User: The target is the bacterial transcriptional regulator EcmrR: SMLYQAALKEIPECIVYSKRFIVPDFSSYIKLIPPIGQEVMKANPGLTLTTPAYCFTLYHDKEYKEKNMDVEFCEAVNDFGKNEGNIIFQVIPAITAVTVIHKGPYDSLRNAYIYLMQWVEDNGYLLTNSPRESYIDGIWNKQDSAEWMTEIQFPVEKV

The starting design is a 64-residue minibinder: MLTKEEFIKYMVRNYERTAERYGKFSDQAKLARIIMLTLLLKGGVEPEEAFEVVKEAKRRVEAR

The predicted pose of the binder on its target:
């Protein structure tokens, strides 16, 4: 079993590029993500992503839906760039989050989620938004997936 | 070792706690259902099952 240690921290505001979609379902949304980075970088040749890479989804529906989900992909950048079609630049506010480092491949991320949710309840918090991922190490700099490192961030409030 | 059923239990629990704190018809409870669905899907629960989990949790909480 993986050993996790929760850390409560303030995640600062970030500048992101983002693209909002109405998608038929979640699997359709996932397929739309890879081209976004290519499009924004083409329009903004000097644009740089943060190190580590940092991305997340904002959910805009007032209620969960099985179809026609209103979602927005966000990825952090170091500076504002020029909007390109439906890709915009915006500031995403700071949050308080409880975090863990997940070491290893992504197929075991469920374990991190369980650990964090247990921590959230046990320590008198509520999860108040969708999780975020900061990709510290991955295939671009570590060949062995056992060495990959991802910070999982659960936005929380004390109750 | 945690199972899928235990995973689901924990993901539902946050919605239940949110509804208790803010009210079952609150904006916070509505958002918590969206968060629950997202976590279930990211955790590998099949979409049809994930939607049914959220629907049943909503029915149960609102009947209280």
């Amino acid at each position: 079993s993986m050993l996790y240690q929760a850390a409560l921290k303030e995640i600062p505001e970030c500048i992101v590029y983002s693209k909002r979609f109405i998608v038929p379902d979640f699997s359709s949304y996932i397929k739309l993500i890879p081209p976004i980075g290519q499009e924004v970088m083409k329009a903004n040749p000097g644009l740089t992503l943060t190190t580590p890479a940092y991305c997340f989804t904002l959910y805009h529906d007032k209620e969960y839906k099985e179809k026609n989900m209103d979602v927005e992909f966000c990825e952090a950048v170091n500076d504002f760039g020029k909007n390109e079609g439906n890709i915009i630049f915006q500031v995403i506010p700071a949050i308080t989050a409880v975090t863990v480092i997940h070491k290893g491949p992504y197929d075991s991320l469920r374990n991190a989620y369980i650990y964090l949710m247990q921590w959230v309840e046990d320590n008198g918090y509520l999860l108040t938004n969708s999780p975020r991922e900061s990709y510290i190490d991955g295939i671009w700099n570590k060949q062995d997936s056992a060495e990959w490192m991802t910070e999982i961030q659960f936005p929380v409030e004390k109750v | 070792m945690l199972t899928k059923e235990e995973f689901i239990k924990y993901m539902v629990r946050n919605y239940e706690r949110t509804a208790e704190r803010y009210g079952k018809f609150s904006d916070q409870a509505k958002l918590a259902r969206i968060i629950m669905l997202t976590l279930l899907l990211k955790g590998g629960v099949e979409p049809e099952e994930a939607f049914e989990v959220v629907k049943e949790a909503k029915r149960r909480v609102e009947a209280r």

Where do they meet?

Reply: Binder helix 1 lies against the target helix carrying I114, M117 and E121, and reaches target strand residues L126, L127 and E157. Binder helix 2 spans target Y113, P131, Y59 and the loop from D61 to Y64. All structures and binding outcomes here are computational estimates, and none has been measured.

User: The first step is K to R at position 58, in binder helix 3, where lysine grazes target E63 and Y64. Does the variant bind more tightly than the starting baseline?

Reply: No, predicted binding is weaker. Arginine finds no steady partner despite keeping the charge, and the contacts offer no clear explanation.

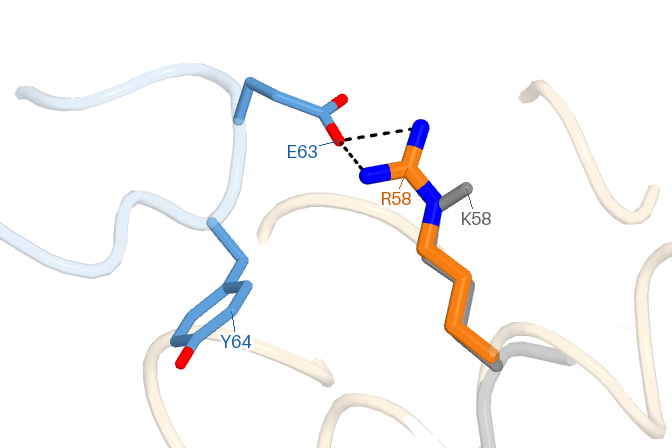
K to R at position 58, with the old side chain gray, the new one orange, and target E63 and Y64 blue. The close-ups each come from a single predicted structure, whose polar contacts are dashed; a bond that most other predictions lack is treated as absent in the text.

User: Binder Y22, in helix 1, rests against target E157 and hydrogen-bonds to it. Is Y to H at position 22 beneficial?

Reply: No, it is predicted to be detrimental. Histidine keeps the hydrogen bond but loses the packing, suggesting that the larger ring contributes useful surface.

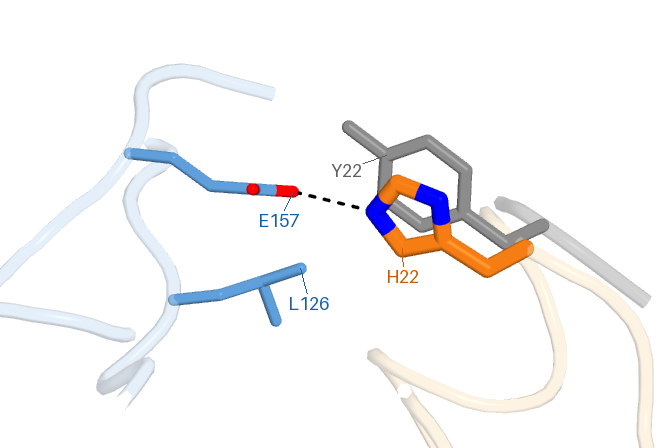
Y to H at position 22, with target L126 and E157.

User: Binder T38, in helix 2, touches target Y59. True or false: with T to I at position 38, binding falls below the baseline.

Reply: False, it is predicted to bind about as well. Isoleucine touches the same ring, so the hydroxyl seems dispensable. The baseline keeps threonine.

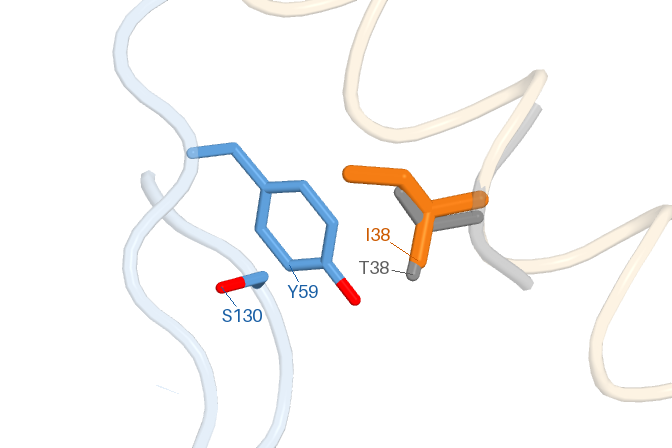
T to I at position 38, with target Y59 and S130.

User: Binder N14, in helix 1, contacts target M117 and L127 and hydrogen-bonds to the L127 backbone. Up, down or flat after N to E at position 14?

Reply: Sharply down in the prediction. No reliable bound arrangement emerges, so the new contacts are unknown. A longer, charged side chain probably fits poorly against that backbone.

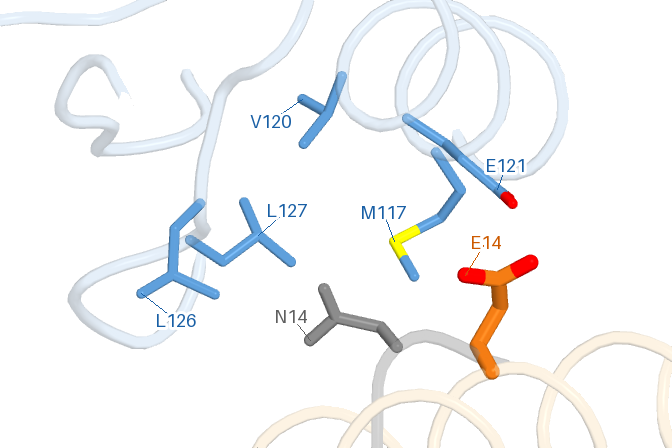
N to E at position 14, with target M117, E121 and L127.

User: Binder L37, in helix 2, leans on target Y64. Should I expect L to I at position 37 to leave binding intact?

Reply: Expect it to worsen. Isoleucine makes no lasting target contact, perhaps because branching nearer the backbone alters its reach.

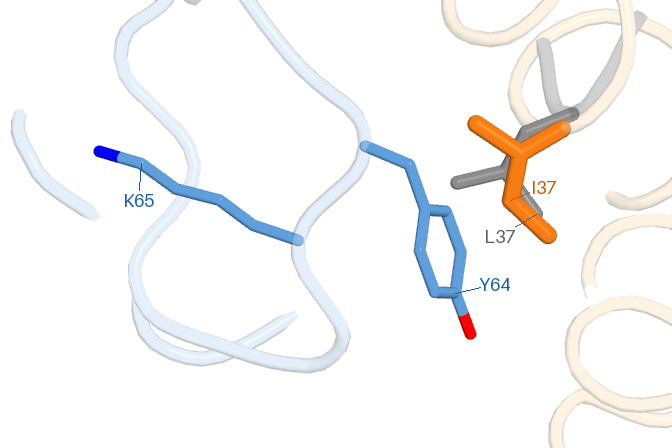
L to I at position 37, with target Y64 and K65.

User: Binder R33, in helix 2, forms a salt bridge with target E63 and touches Y64. Does R to G at position 33 tighten binding?

Reply: No, computed binding is weaker. Both contacts vanish with the side chain, and glycine may also loosen the helix.

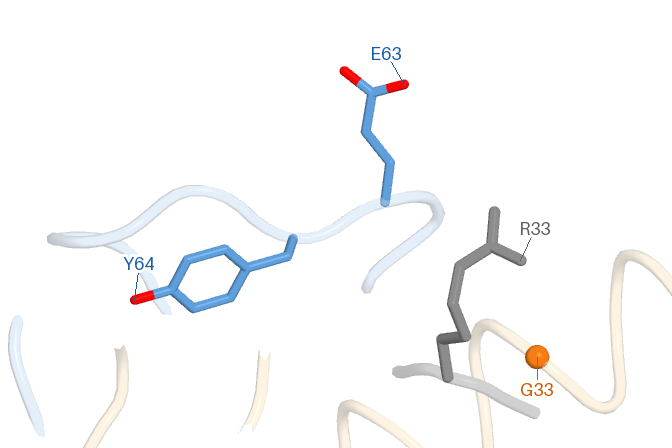
R to G at position 33, with target E63 and Y64.

User: Binder L39, in helix 2, nestles among target Y113, P131 and F154. Can L to W at position 39 be regarded as beneficial?

Reply: No, it is predicted to be highly detrimental. Tryptophan keeps those neighbors and adds target L127, but contacts shift along binder helix 1. The bulky ring may crowd a hydrophobic patch that leucine already fills.

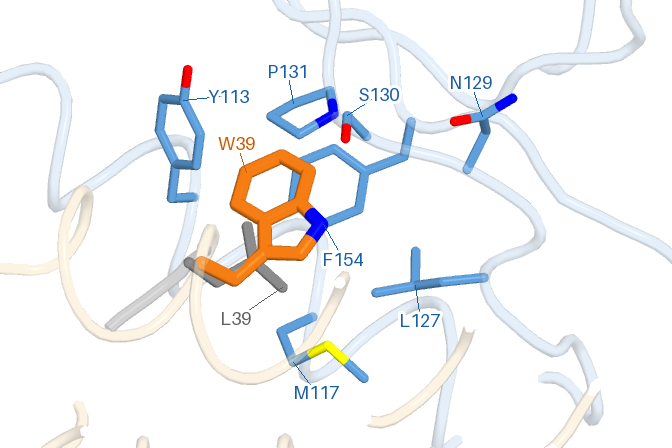
L to W at position 39, with target Y113, L127, P131 and F154.

User: Binder Y10, in helix 1, lies on target I114, M117 and Q118, hydrogen-bonding to Q118. True or false: Y to L at position 10 weakens binding.

Reply: False, predicted binding improves, and this becomes the baseline. Leucine keeps those neighbors without the hydrogen bond, while binder L39 gains target M117. A smaller side chain may let the helices settle together.

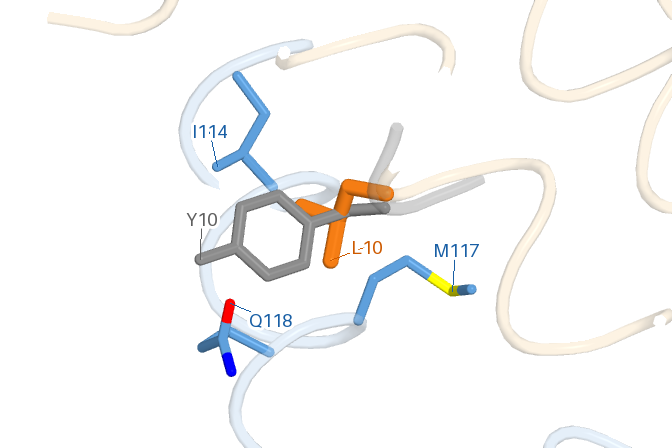
Y to L at position 10, with target I114, M117 and Q118.

User: Binder I34, in helix 2, touches target Y59, D61, E63 and Y64. Up, down or flat after I to H at position 34?

Reply: Down, by the prediction. Histidine loses target Y64 and keeps the rest, apparently giving up packing without gaining a polar bond in return.

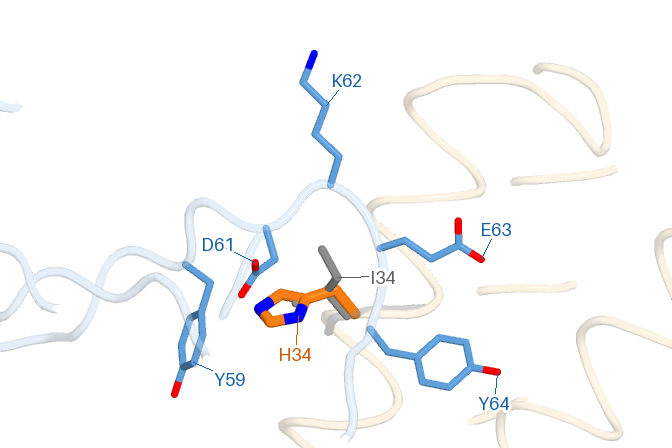
I to H at position 34, with target Y59, D61, E63 and Y64.

User: Binder I35, next along helix 2, covers target L127, T128 and N129. Should I expect I to H at position 35 to alter binding?

Reply: Yes, expect it to be much worse. Histidine trades target T128 for S130, hydrogen-bonding to its backbone, while binder R33 loses its salt bridge. The new bond probably cannot repay burying a polar ring where a hydrophobic group sits.

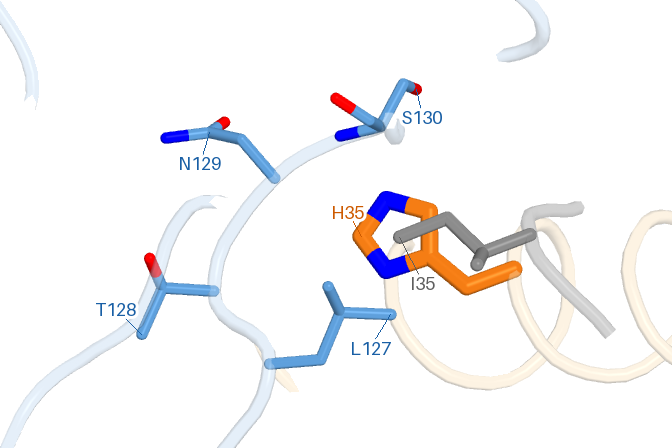
I to H at position 35, with target L127 through S130.

User: Binder R17, in helix 1, contacts target E121 and L126 and hydrogen-bonds to the Y125 backbone. Does R to K at position 17 give tighter binding?

Reply: No, modelled binding is weaker. Lysine keeps the backbone bond and L126 contact, and even forms a salt bridge with target E121. The cost may lie elsewhere along helix 1, which loses contacts with target R110 and I114.

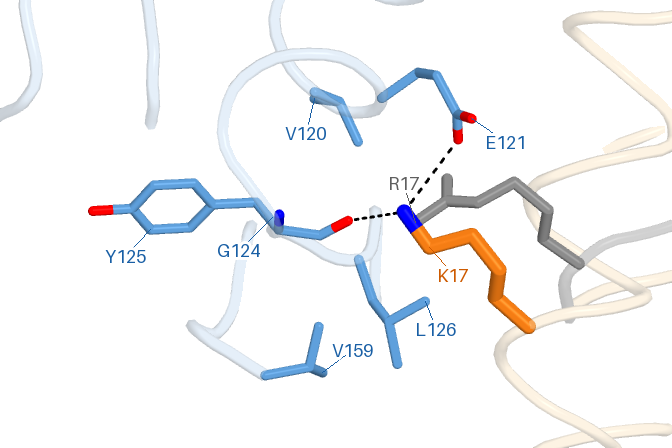
R to K at position 17, with target E121, Y125 and L126.

User: Is R to L at position 17 beneficial, replacing that same arginine against target E121, Y125 and L126?

Reply: No, the predicted loss is large. Leucine retains only target L126. It cannot form the backbone hydrogen bond, which may be why it costs more than lysine on this baseline.

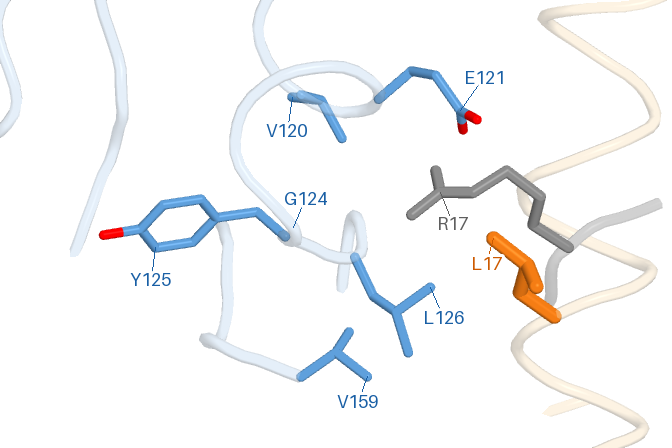
R to L at position 17, with target E121, Y125 and L126.

User: Binder N14 still touches target M117 and bonds to the L127 backbone. True or false: with N to M at position 14, the binder falls short of the baseline.

Reply: True, it is predicted to bind far less well. Methionine keeps target M117 but loses L127 entirely. Together with the glutamate result, this suggests a need for a compact amide that can pair with backbone.

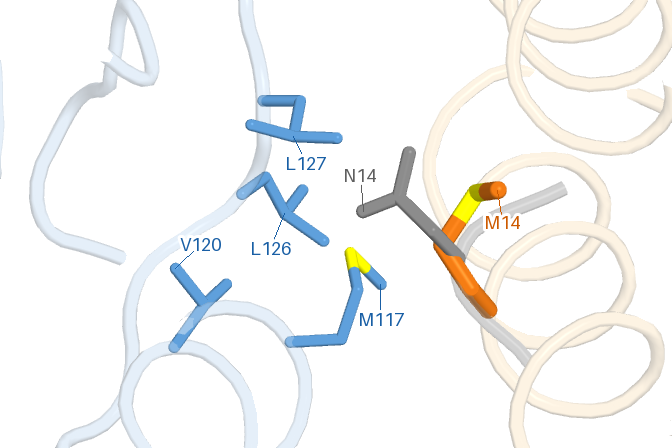
N to M at position 14, with target M117 and L127.

User: Back to binder I34, against target Y59, D61, E63 and Y64. Up, down or flat after I to E at position 34?

Reply: Up in the prediction, so the change joins L10 in the binder baseline. Glutamate exchanges those contacts for packing and a salt bridge with target K62, and binder L31 gains target N129. Charge pairing probably suits this polar loop, even with acidic residues flanking the lysine.

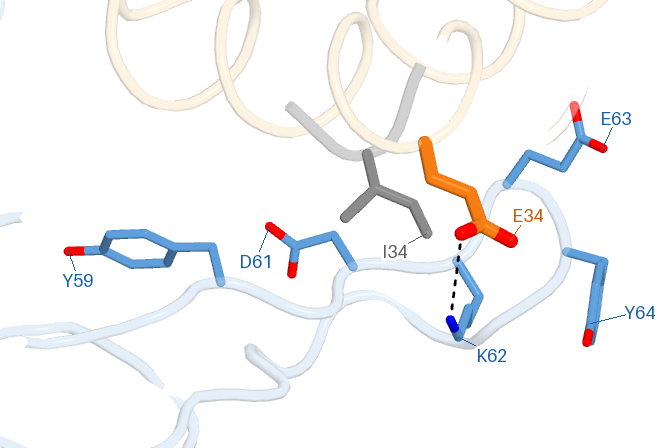
I to E at position 34, with target Y59 and D61 through Y64.

User: Binder L10 now sits against target M117, Q118 and E121. Should I expect L to A at position 10 to leave binding intact?

Reply: Expect it to improve, making this the baseline. Alanine only brushes target M117 and E121, but binder M1 gains target N111 and I114, and binder L2 gains target Q118. Less bulk may let the binder's N-terminus move in. Meanwhile, binder R17 loses its bond to the target Y125 backbone.

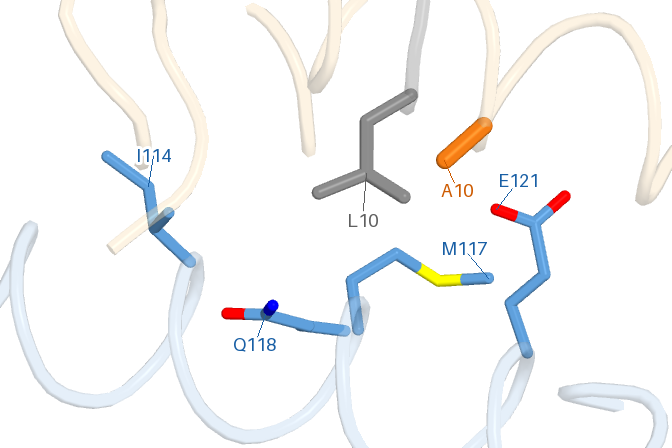
L to A at position 10, with target I114, M117, Q118 and E121.

User: Binder R13, in helix 1, forms a salt bridge with target E121. Does R to K at position 13 tighten binding?

Reply: No, predicted binding is essentially unchanged, and arginine stays. Lysine makes the same bridge, so either positive group seems to serve.

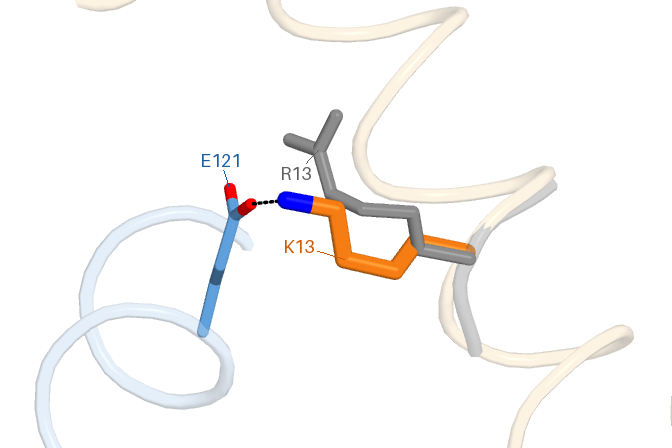
R to K at position 13, with target E121.

User: Binder R17 now touches just target L126. Is R to M at position 17 beneficial?

Reply: No, it is predicted to be inconsequential, so the baseline stands. Methionine lies against target L126 and V159. With the backbone bond already gone, a long nonpolar chain may suffice. The different baseline prevents a direct comparison with lysine and leucine.

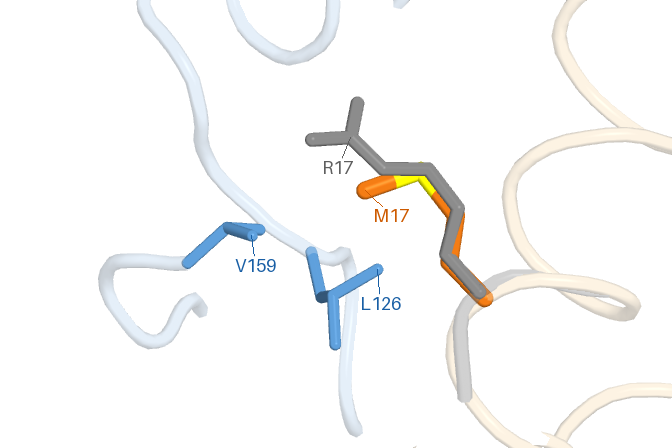
R to M at position 17, with target L126 and V159.

User: Which design is best overall?

Reply: The one carrying Y to A at position 10 and I to E at position 34. It has a confidently modelled interface and is predicted to bind far better than the start.

Its sequence is: MLTKEEFIKAMVRNYERTAERYGKFSDQAKLAREIMLTLLLKGGVEPEEAFEVVKEAKRRVEAR

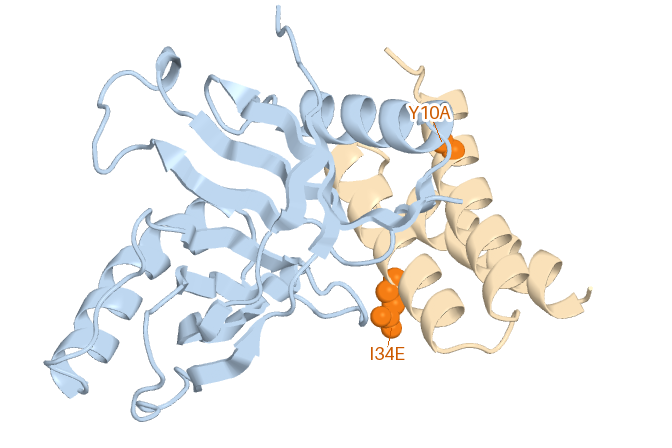
The final complex, with the target pale blue, the binder pale orange, and side chains that differ from the start as orange spheres.

User: What does this target want from a binder?

Reply: The predictions favor a core of binder N14 bonded to the target L127 backbone, I35 over target L127 to N129, and L39 among target Y113, P131 and F154. That means a small amide beside medium-sized aliphatic side chains. Glutamate or methionine at 14, histidine at 35 and tryptophan at 39 are strongly disfavored.

Around that core, they favor a small residue at binder position 10, glutamate at 34 facing target K62, and tyrosine at 22 against target E157. Either arginine or lysine at 13 pairs with target E121, and position 38 tolerates threonine or isoleucine. Position 17 prefers arginine while it bonds to the target backbone, but accepts methionine once that bond is absent. On the starting design, the predictions also argue against glycine at 33, isoleucine at 37 and arginine at 58.